The starting design is an antibody Fv, with heavy (HC) and light (LC) variable domains, set against an AsnC family protein from Palleronia. All structures and binding outcomes here are computed predictions, and none comes from an assay.

Target sequence: MMNCVFIHLRCRPGSTYRVADALALKELHSELYSTSGDWDLLMKVYIPEGQDVGRFINDNFLDIEDIERSLTTLTFKAF

Starting design: VH: QVQLQQSGAEVKKPGSSVKVSCKASGGTFSKSAISWVRQAPGQGLEWMGGIAPKFGRTNYAQKFQGRVTITADESTSTAYMELSSLRSEDTAVYYCAQQSYFSFRRSYWGKGTLVTVSS VL: SYVLTQPPSASGTPGQRVAISCSGSNSNSGFPSVHWYQQLPGAAPKLLIYSFSDRASGVPDRFSGSNSGTSASLAISRLQSEDEADYYCAARYYNEKLRVFGGGTKVTVL

Numbering runs sequentially along each chain, and residues without an HC or LC label belong to the target. HC CDR-H2 lies along the target helix spanning Tyr17 to Lys26, while CDR-H3 reaches from that helix to the strand holding Ser30 and Leu32. The LC covers the intervening loop at Glu27 and Leu28, strand residues Met2, Tyr46 and Pro48, and Asn60 on another helix. Each design is compared with the reference, the best design so far.

The swap LC p.Ser33Arg, in CDR-L1, is predicted to be deleterious. The serine rests against target Leu28, but with arginine the complex cannot be modelled reliably. A long, charged side chain may not fit here, though there are no dependable new contacts to confirm that.

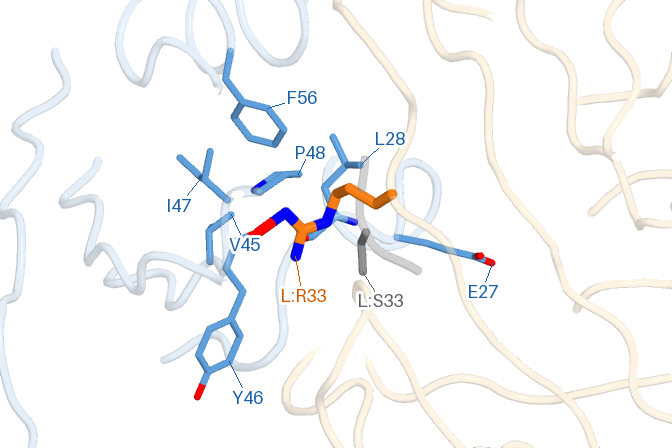
LC p.Ser33Arg near target Glu27, Leu28 and Tyr46, with the old side chain gray, the new one orange and target residues blue. Throughout, dashed lines are the polar contacts of just the one model drawn; a bond that most other predictions lack is treated as absent in the text.

With LC p.Pro32Gln, also in CDR-L1, computed binding goes up sharply. Proline only grazes Leu28 and Phe56, whereas glutamine lies against Phe56 and hydrogen bonds to Asn60. LC Ser33 gains a bond to the Glu27 backbone and LC Tyr94 one to Asp59, while HC contacts with Ala24, Glu27 and Ser30 drop out. A polar side chain that reaches the Asn60 helix probably explains the gain. This design becomes the reference.

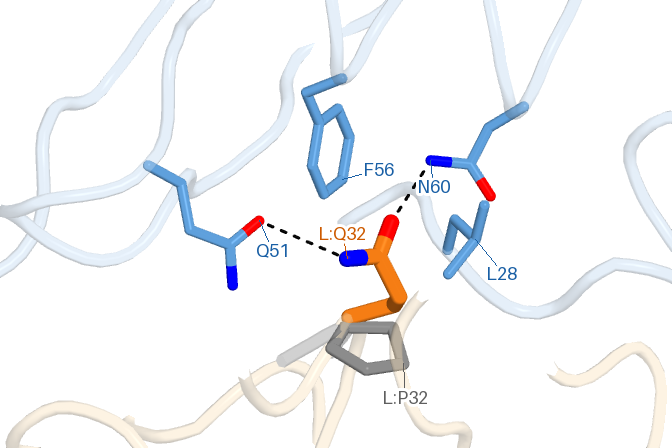
LC p.Pro32Gln with target Leu28, Phe56 and Asn60.

In CDR-H3, HC p.Phe102Tyr is predicted to be neutral and is not kept. Both residues form a backbone-to-backbone hydrogen bond with Leu32, although tyrosine loses the accompanying packing. The position seems to work mainly through its main chain.

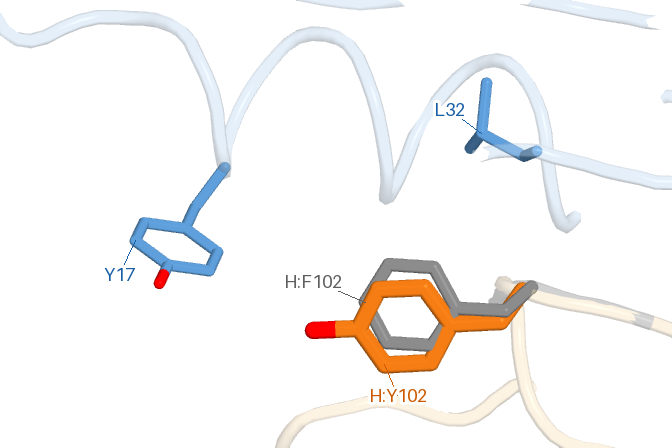
HC p.Phe102Tyr with target Tyr17 and Leu32.

Next comes LC p.Ser51Val in CDR-L2, and computed binding goes up. Valine retains the serine's contacts with Ser30 and Tyr46 and adds Leu28, while LC His35 picks up a hydrogen bond to Glu27. A small, branched, nonpolar side chain plausibly suits the space between a leucine and an aromatic ring. The swap joins the reference.

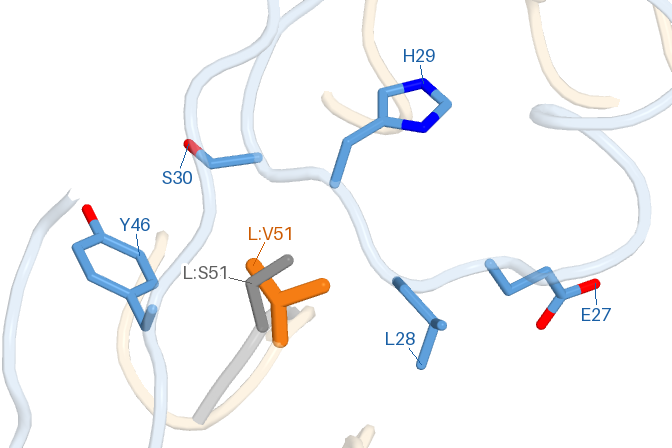
LC p.Ser51Val with target Leu28, Ser30 and Tyr46.

The CDR-H2 swap HC p.Phe55Ser is predicted to be beneficial. Phenylalanine spreads across Tyr17, Arg18 and Asp21; serine engages only Asp21, hydrogen bonding through both its side chain and its backbone. HC Lys31 lets go of Tyr17, and HC Phe102 stops packing against Leu32. Giving the carboxylate polar partners appears to outweigh the lost surface, and the serine is carried forward.

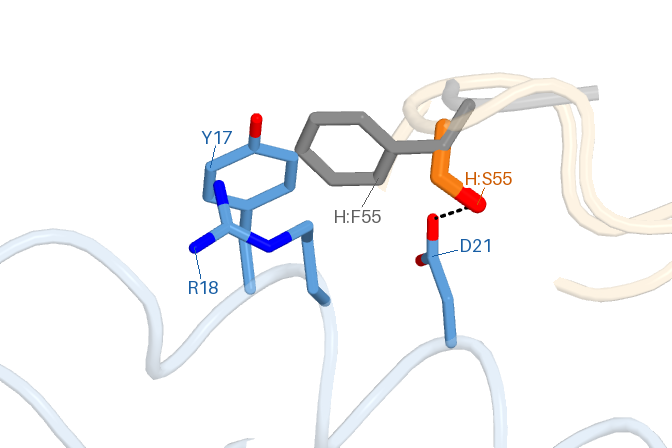
HC p.Phe55Ser with target Tyr17, Arg18 and Asp21.

When HC p.Ala33Leu is made in CDR-H1, computed binding goes down. Alanine sits against Ala24, and leucine meets Leu25 and Glu27 instead. HC Phe102 regains its packing with Leu32, but HC Ala52 loses Leu25 and HC Gln99 loses its hydrogen bond to Glu27. The extra bulk likely crowds its neighbours, so alanine stays.

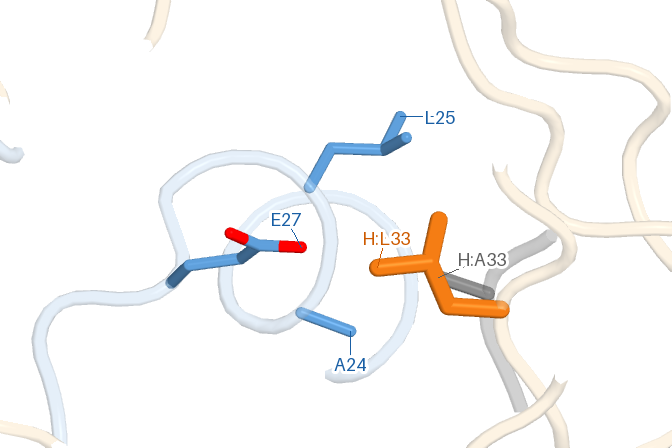
HC p.Ala33Leu with target Ala24, Leu25 and Glu27.

Together, HC p.Ile51Val in CDR-H2 and LC p.Asp54Asn in CDR-L2 are predicted to be deleterious. HC position 51 only brushes Leu25 with either residue. The LC aspartate hydrogen bonds to Ser30 and Tyr46, but asparagine scarcely reaches them. LC Val51 also loses Leu28, while LC Phe52 gains Tyr46. The lost bonds are the likelier cause, though this design alone cannot separate the swaps.

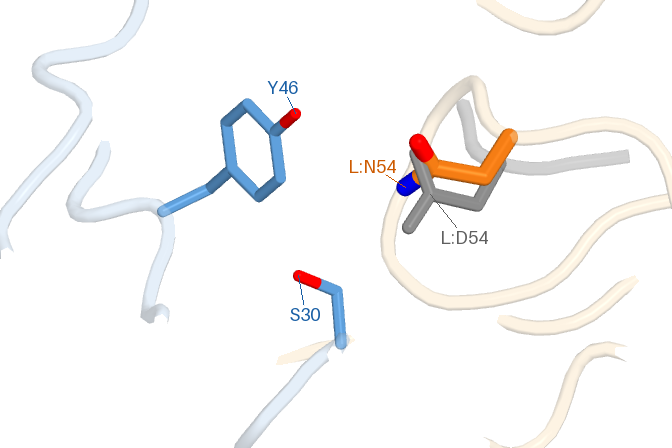
LC p.Asp54Asn, one of the paired swaps, with target Ser30 and Tyr46.

HC p.Ser103Trp, in CDR-H3, sends computed binding down. Serine is in faint contact with Ser30, and tryptophan finds no lasting partner. HC Lys31 and HC Phe102 recover their packing, but LC Arg99 lies less closely against Glu27. The large ring may disturb the interface without adding to it.

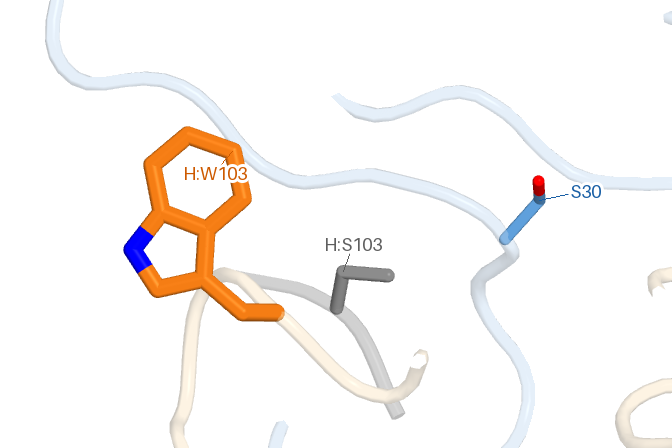
HC p.Ser103Trp with target Ser30.

On its own, LC p.Asp54Asn is predicted to be deleterious. The bonds to Ser30 and Tyr46 again disappear, as does the contact between LC Val51 and Leu28. This swap is therefore enough to account for the earlier pair's outcome. The two residues are almost the same size, which suggests that the target's hydroxyls prefer a charged acceptor to a neutral amide.

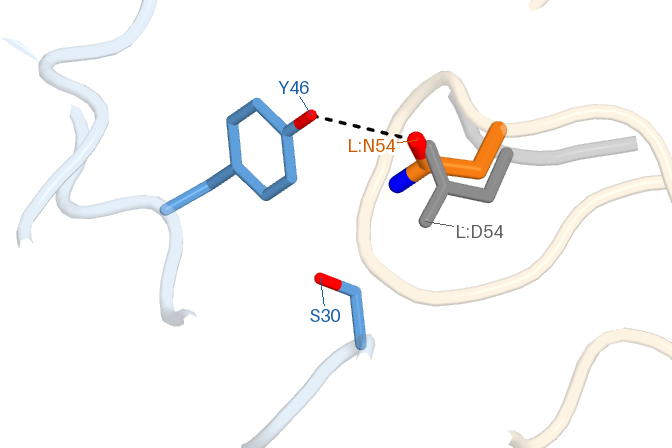
LC p.Asp54Asn alone, with target Ser30 and Tyr46.

Combining LC p.Lys97Arg and LC p.Arg99Ile in CDR-L3 makes computed binding go down steeply. LC Arg99 holds Glu27 through a salt bridge and a bond to its backbone, and isoleucine keeps no steady contact. The binder adopts a different pose, in which LC position 97, formerly just brushing Asp59, forms a salt bridge with Glu27 and contacts His29. Losing the original charge pair may unseat the binder, but neither swap is isolated.

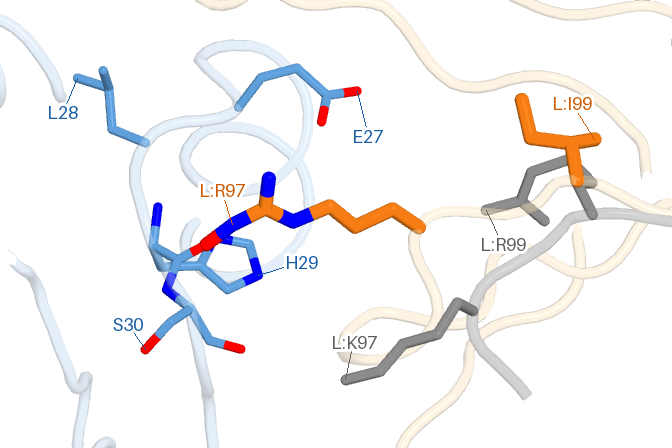
LC p.Lys97Arg and LC p.Arg99Ile near target Glu27 and His29, with the old binder laid onto the new pose.

For HC p.Ile51Ser, computed binding holds level. Serine skims Leu25 just as isoleucine does, and HC Ser35 regains a hydrogen bond to Glu27. This side chain seems to matter little to the interface, and the reference stands.

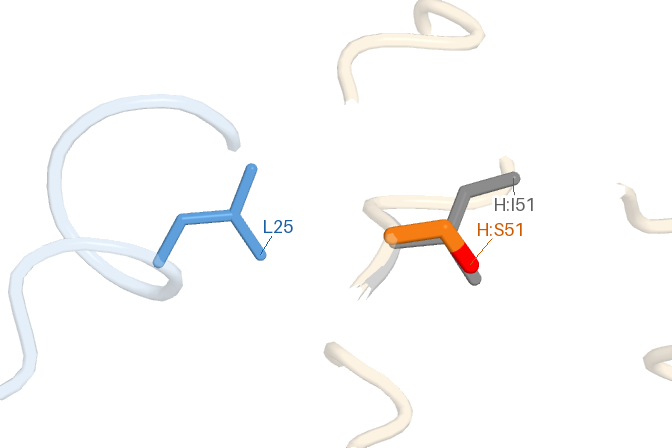
HC p.Ile51Ser with target Leu25.

The pair LC p.Val51Ile and LC p.Lys97Arg is predicted to be deleterious. Isoleucine keeps the valine's contacts with Leu28, Ser30 and Tyr46 and adds His29, while the arginine loses the lysine's marginal contact with Asp59. These changes do not clearly explain the drop, and either swap could be responsible.

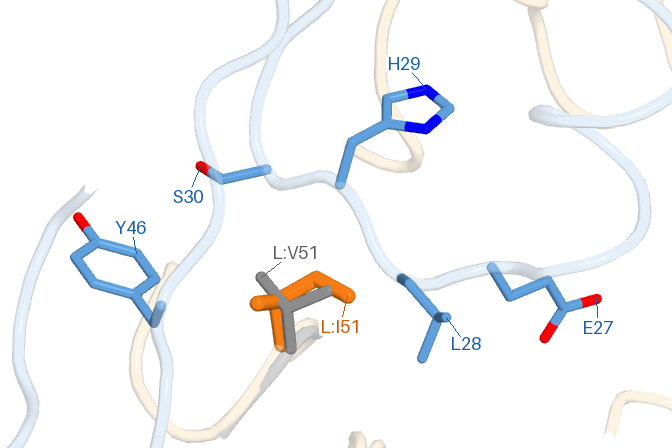
LC p.Val51Ile with target Leu28, His29, Ser30 and Tyr46.

In CDR-L1, LC p.Gly30His leaves computed binding about where it is. Histidine settles against Gln51, which glycine hardly reaches. Contact with this polar loop residue apparently adds little, and the swap is not retained.

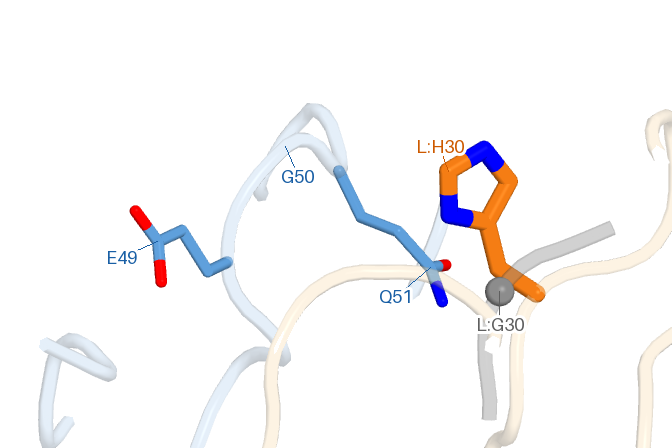
LC p.Gly30His with target Glu49, Gly50 and Gln51.

HC p.Asn59Phe, in CDR-H2, is predicted to be deleterious. Phenylalanine turns a glancing contact with Leu25 into real packing. That would ordinarily suit a leucine, so the contacts leave this result unexplained.

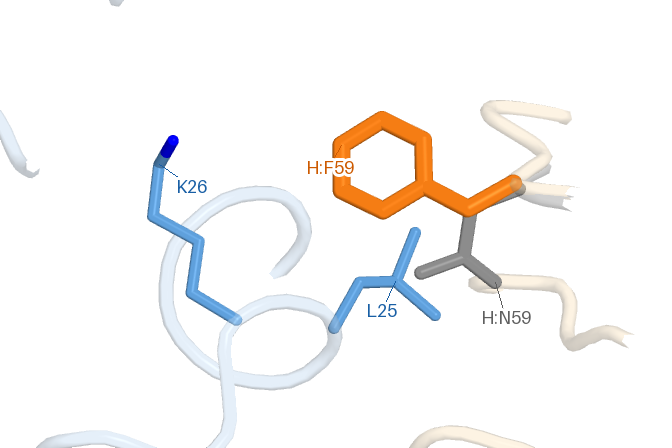
HC p.Asn59Phe with target Leu25 and Lys26.

With LC p.Gln32Ser in CDR-L1 and LC p.Ser53Ile in CDR-L2, computed binding goes up. Serine preserves the Phe56 contact and the Asn60 hydrogen bond and adds Leu28. Isoleucine lies against Met2 and Tyr46, nonpolar surfaces that the old serine only skirts. LC Tyr94 gains Gln51 and Phe56, while LC Phe31 loses a backbone bond to Gln51. Either swap could supply the benefit, and both enter the reference.

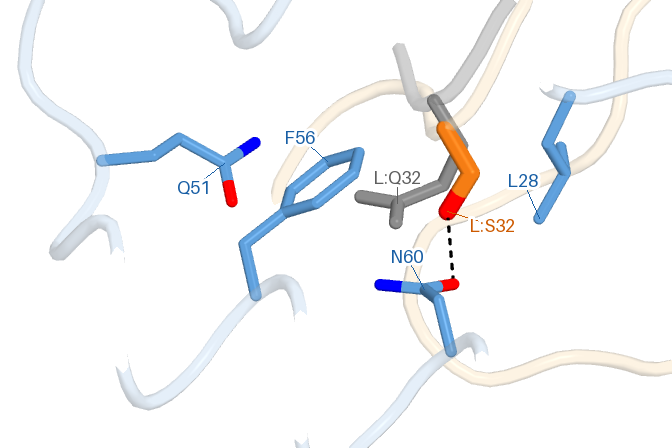
LC p.Gln32Ser, one of the paired swaps, with target Leu28, Phe56 and Asn60.

Repeated on this reference, HC p.Phe102Tyr is again predicted to be neutral. The backbone bond to Leu32 persists and the added hydroxyl finds no partner, so phenylalanine stays.

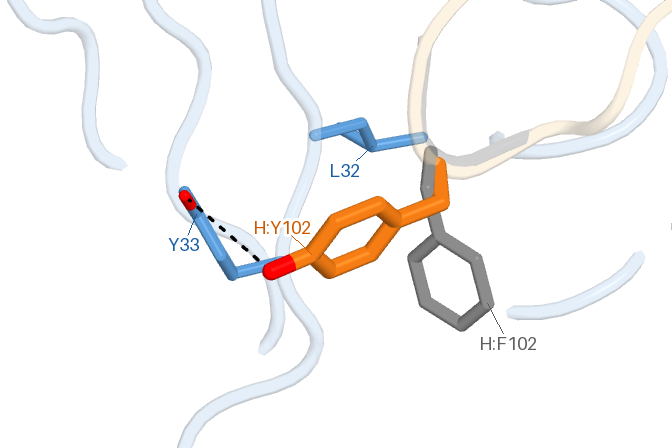
HC p.Phe102Tyr with target Leu32 and Tyr33.

Pairing LC p.His35Lys in CDR-L1 with LC p.Arg92Tyr in CDR-L3 brings computed binding down. Lysine touches Glu27 but lacks the histidine's hydrogen bond. Tyrosine removes a like-charge approach to Lys26, keeps Leu28 and bonds to Glu27 itself. HC Phe104 and LC Tyr50 gain packing, but HC Gln99 and LC Ser33 lose their bonds to Glu27, and LC Val51 loses Leu28. Disruption around Glu27 may outweigh the relieved repulsion, though the swaps cannot be judged separately.

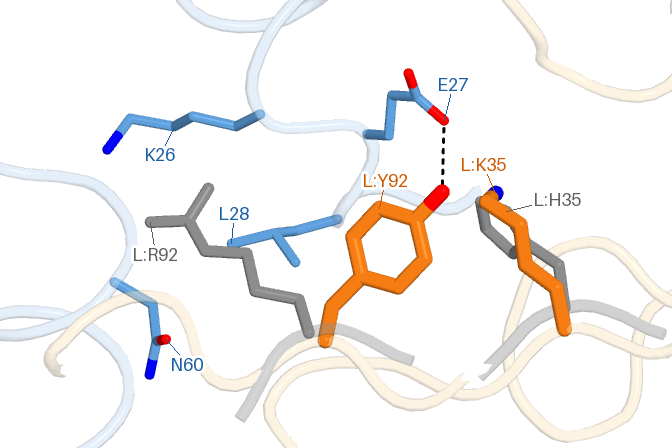
LC p.His35Lys and LC p.Arg92Tyr with target Lys26, Glu27 and Leu28.

The best design overall carries HC p.Phe55Ser, LC p.Pro32Ser (reached through glutamine), LC p.Ser51Val and LC p.Ser53Ile. Its computed binding is far above that of the start, and its interface is modelled with confidence.

Final design: VH: QVQLQQSGAEVKKPGSSVKVSCKASGGTFSKSAISWVRQAPGQGLEWMGGIAPKSGRTNYAQKFQGRVTITADESTSTAYMELSSLRSEDTAVYYCAQQSYFSFRRSYWGKGTLVTVSS VL: SYVLTQPPSASGTPGQRVAISCSGSNSNSGFSSVHWYQQLPGAAPKLLIYVFIDRASGVPDRFSGSNSGTSASLAISRLQSEDEADYYCAARYYNEKLRVFGGGTKVTVL

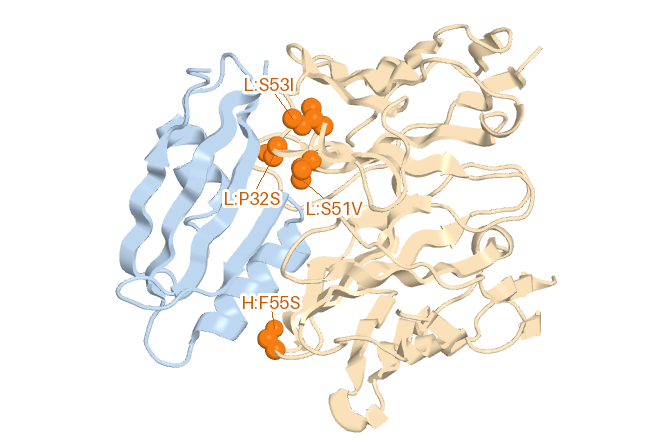
The final complex, with the target pale blue, the binder pale orange and side chains that differ from the start as orange spheres.

The predictions favor a binder that surrounds the target's Glu27 with polar partners: a salt bridge from LC Arg99, and hydrogen bonds from LC His35, LC Ser33 and HC Gln99. They favor a hydrogen-bonding side chain at LC 32 for Asn60, serine at HC 55 for Asp21 alongside HC Tyr101, and aspartate at LC 54 for Ser30 and Tyr46. Nonpolar contact looks useful across Leu28, Tyr46 and Met2, with valine at LC 51 and possibly isoleucine at LC 53. HC 102 keeps its backbone bond to Leu32 with either phenylalanine or tyrosine, and HC 51 and LC 30 tolerate the single swaps tried.

The predictions argue against bulky replacements at LC 33, HC 33, HC 59 and HC 103, and against neutralizing LC Asp54. Rearranging the partners of Glu27 also looks risky. Added contact alone is a poor guide on this target, where the favored swaps match the local chemistry with modestly sized side chains.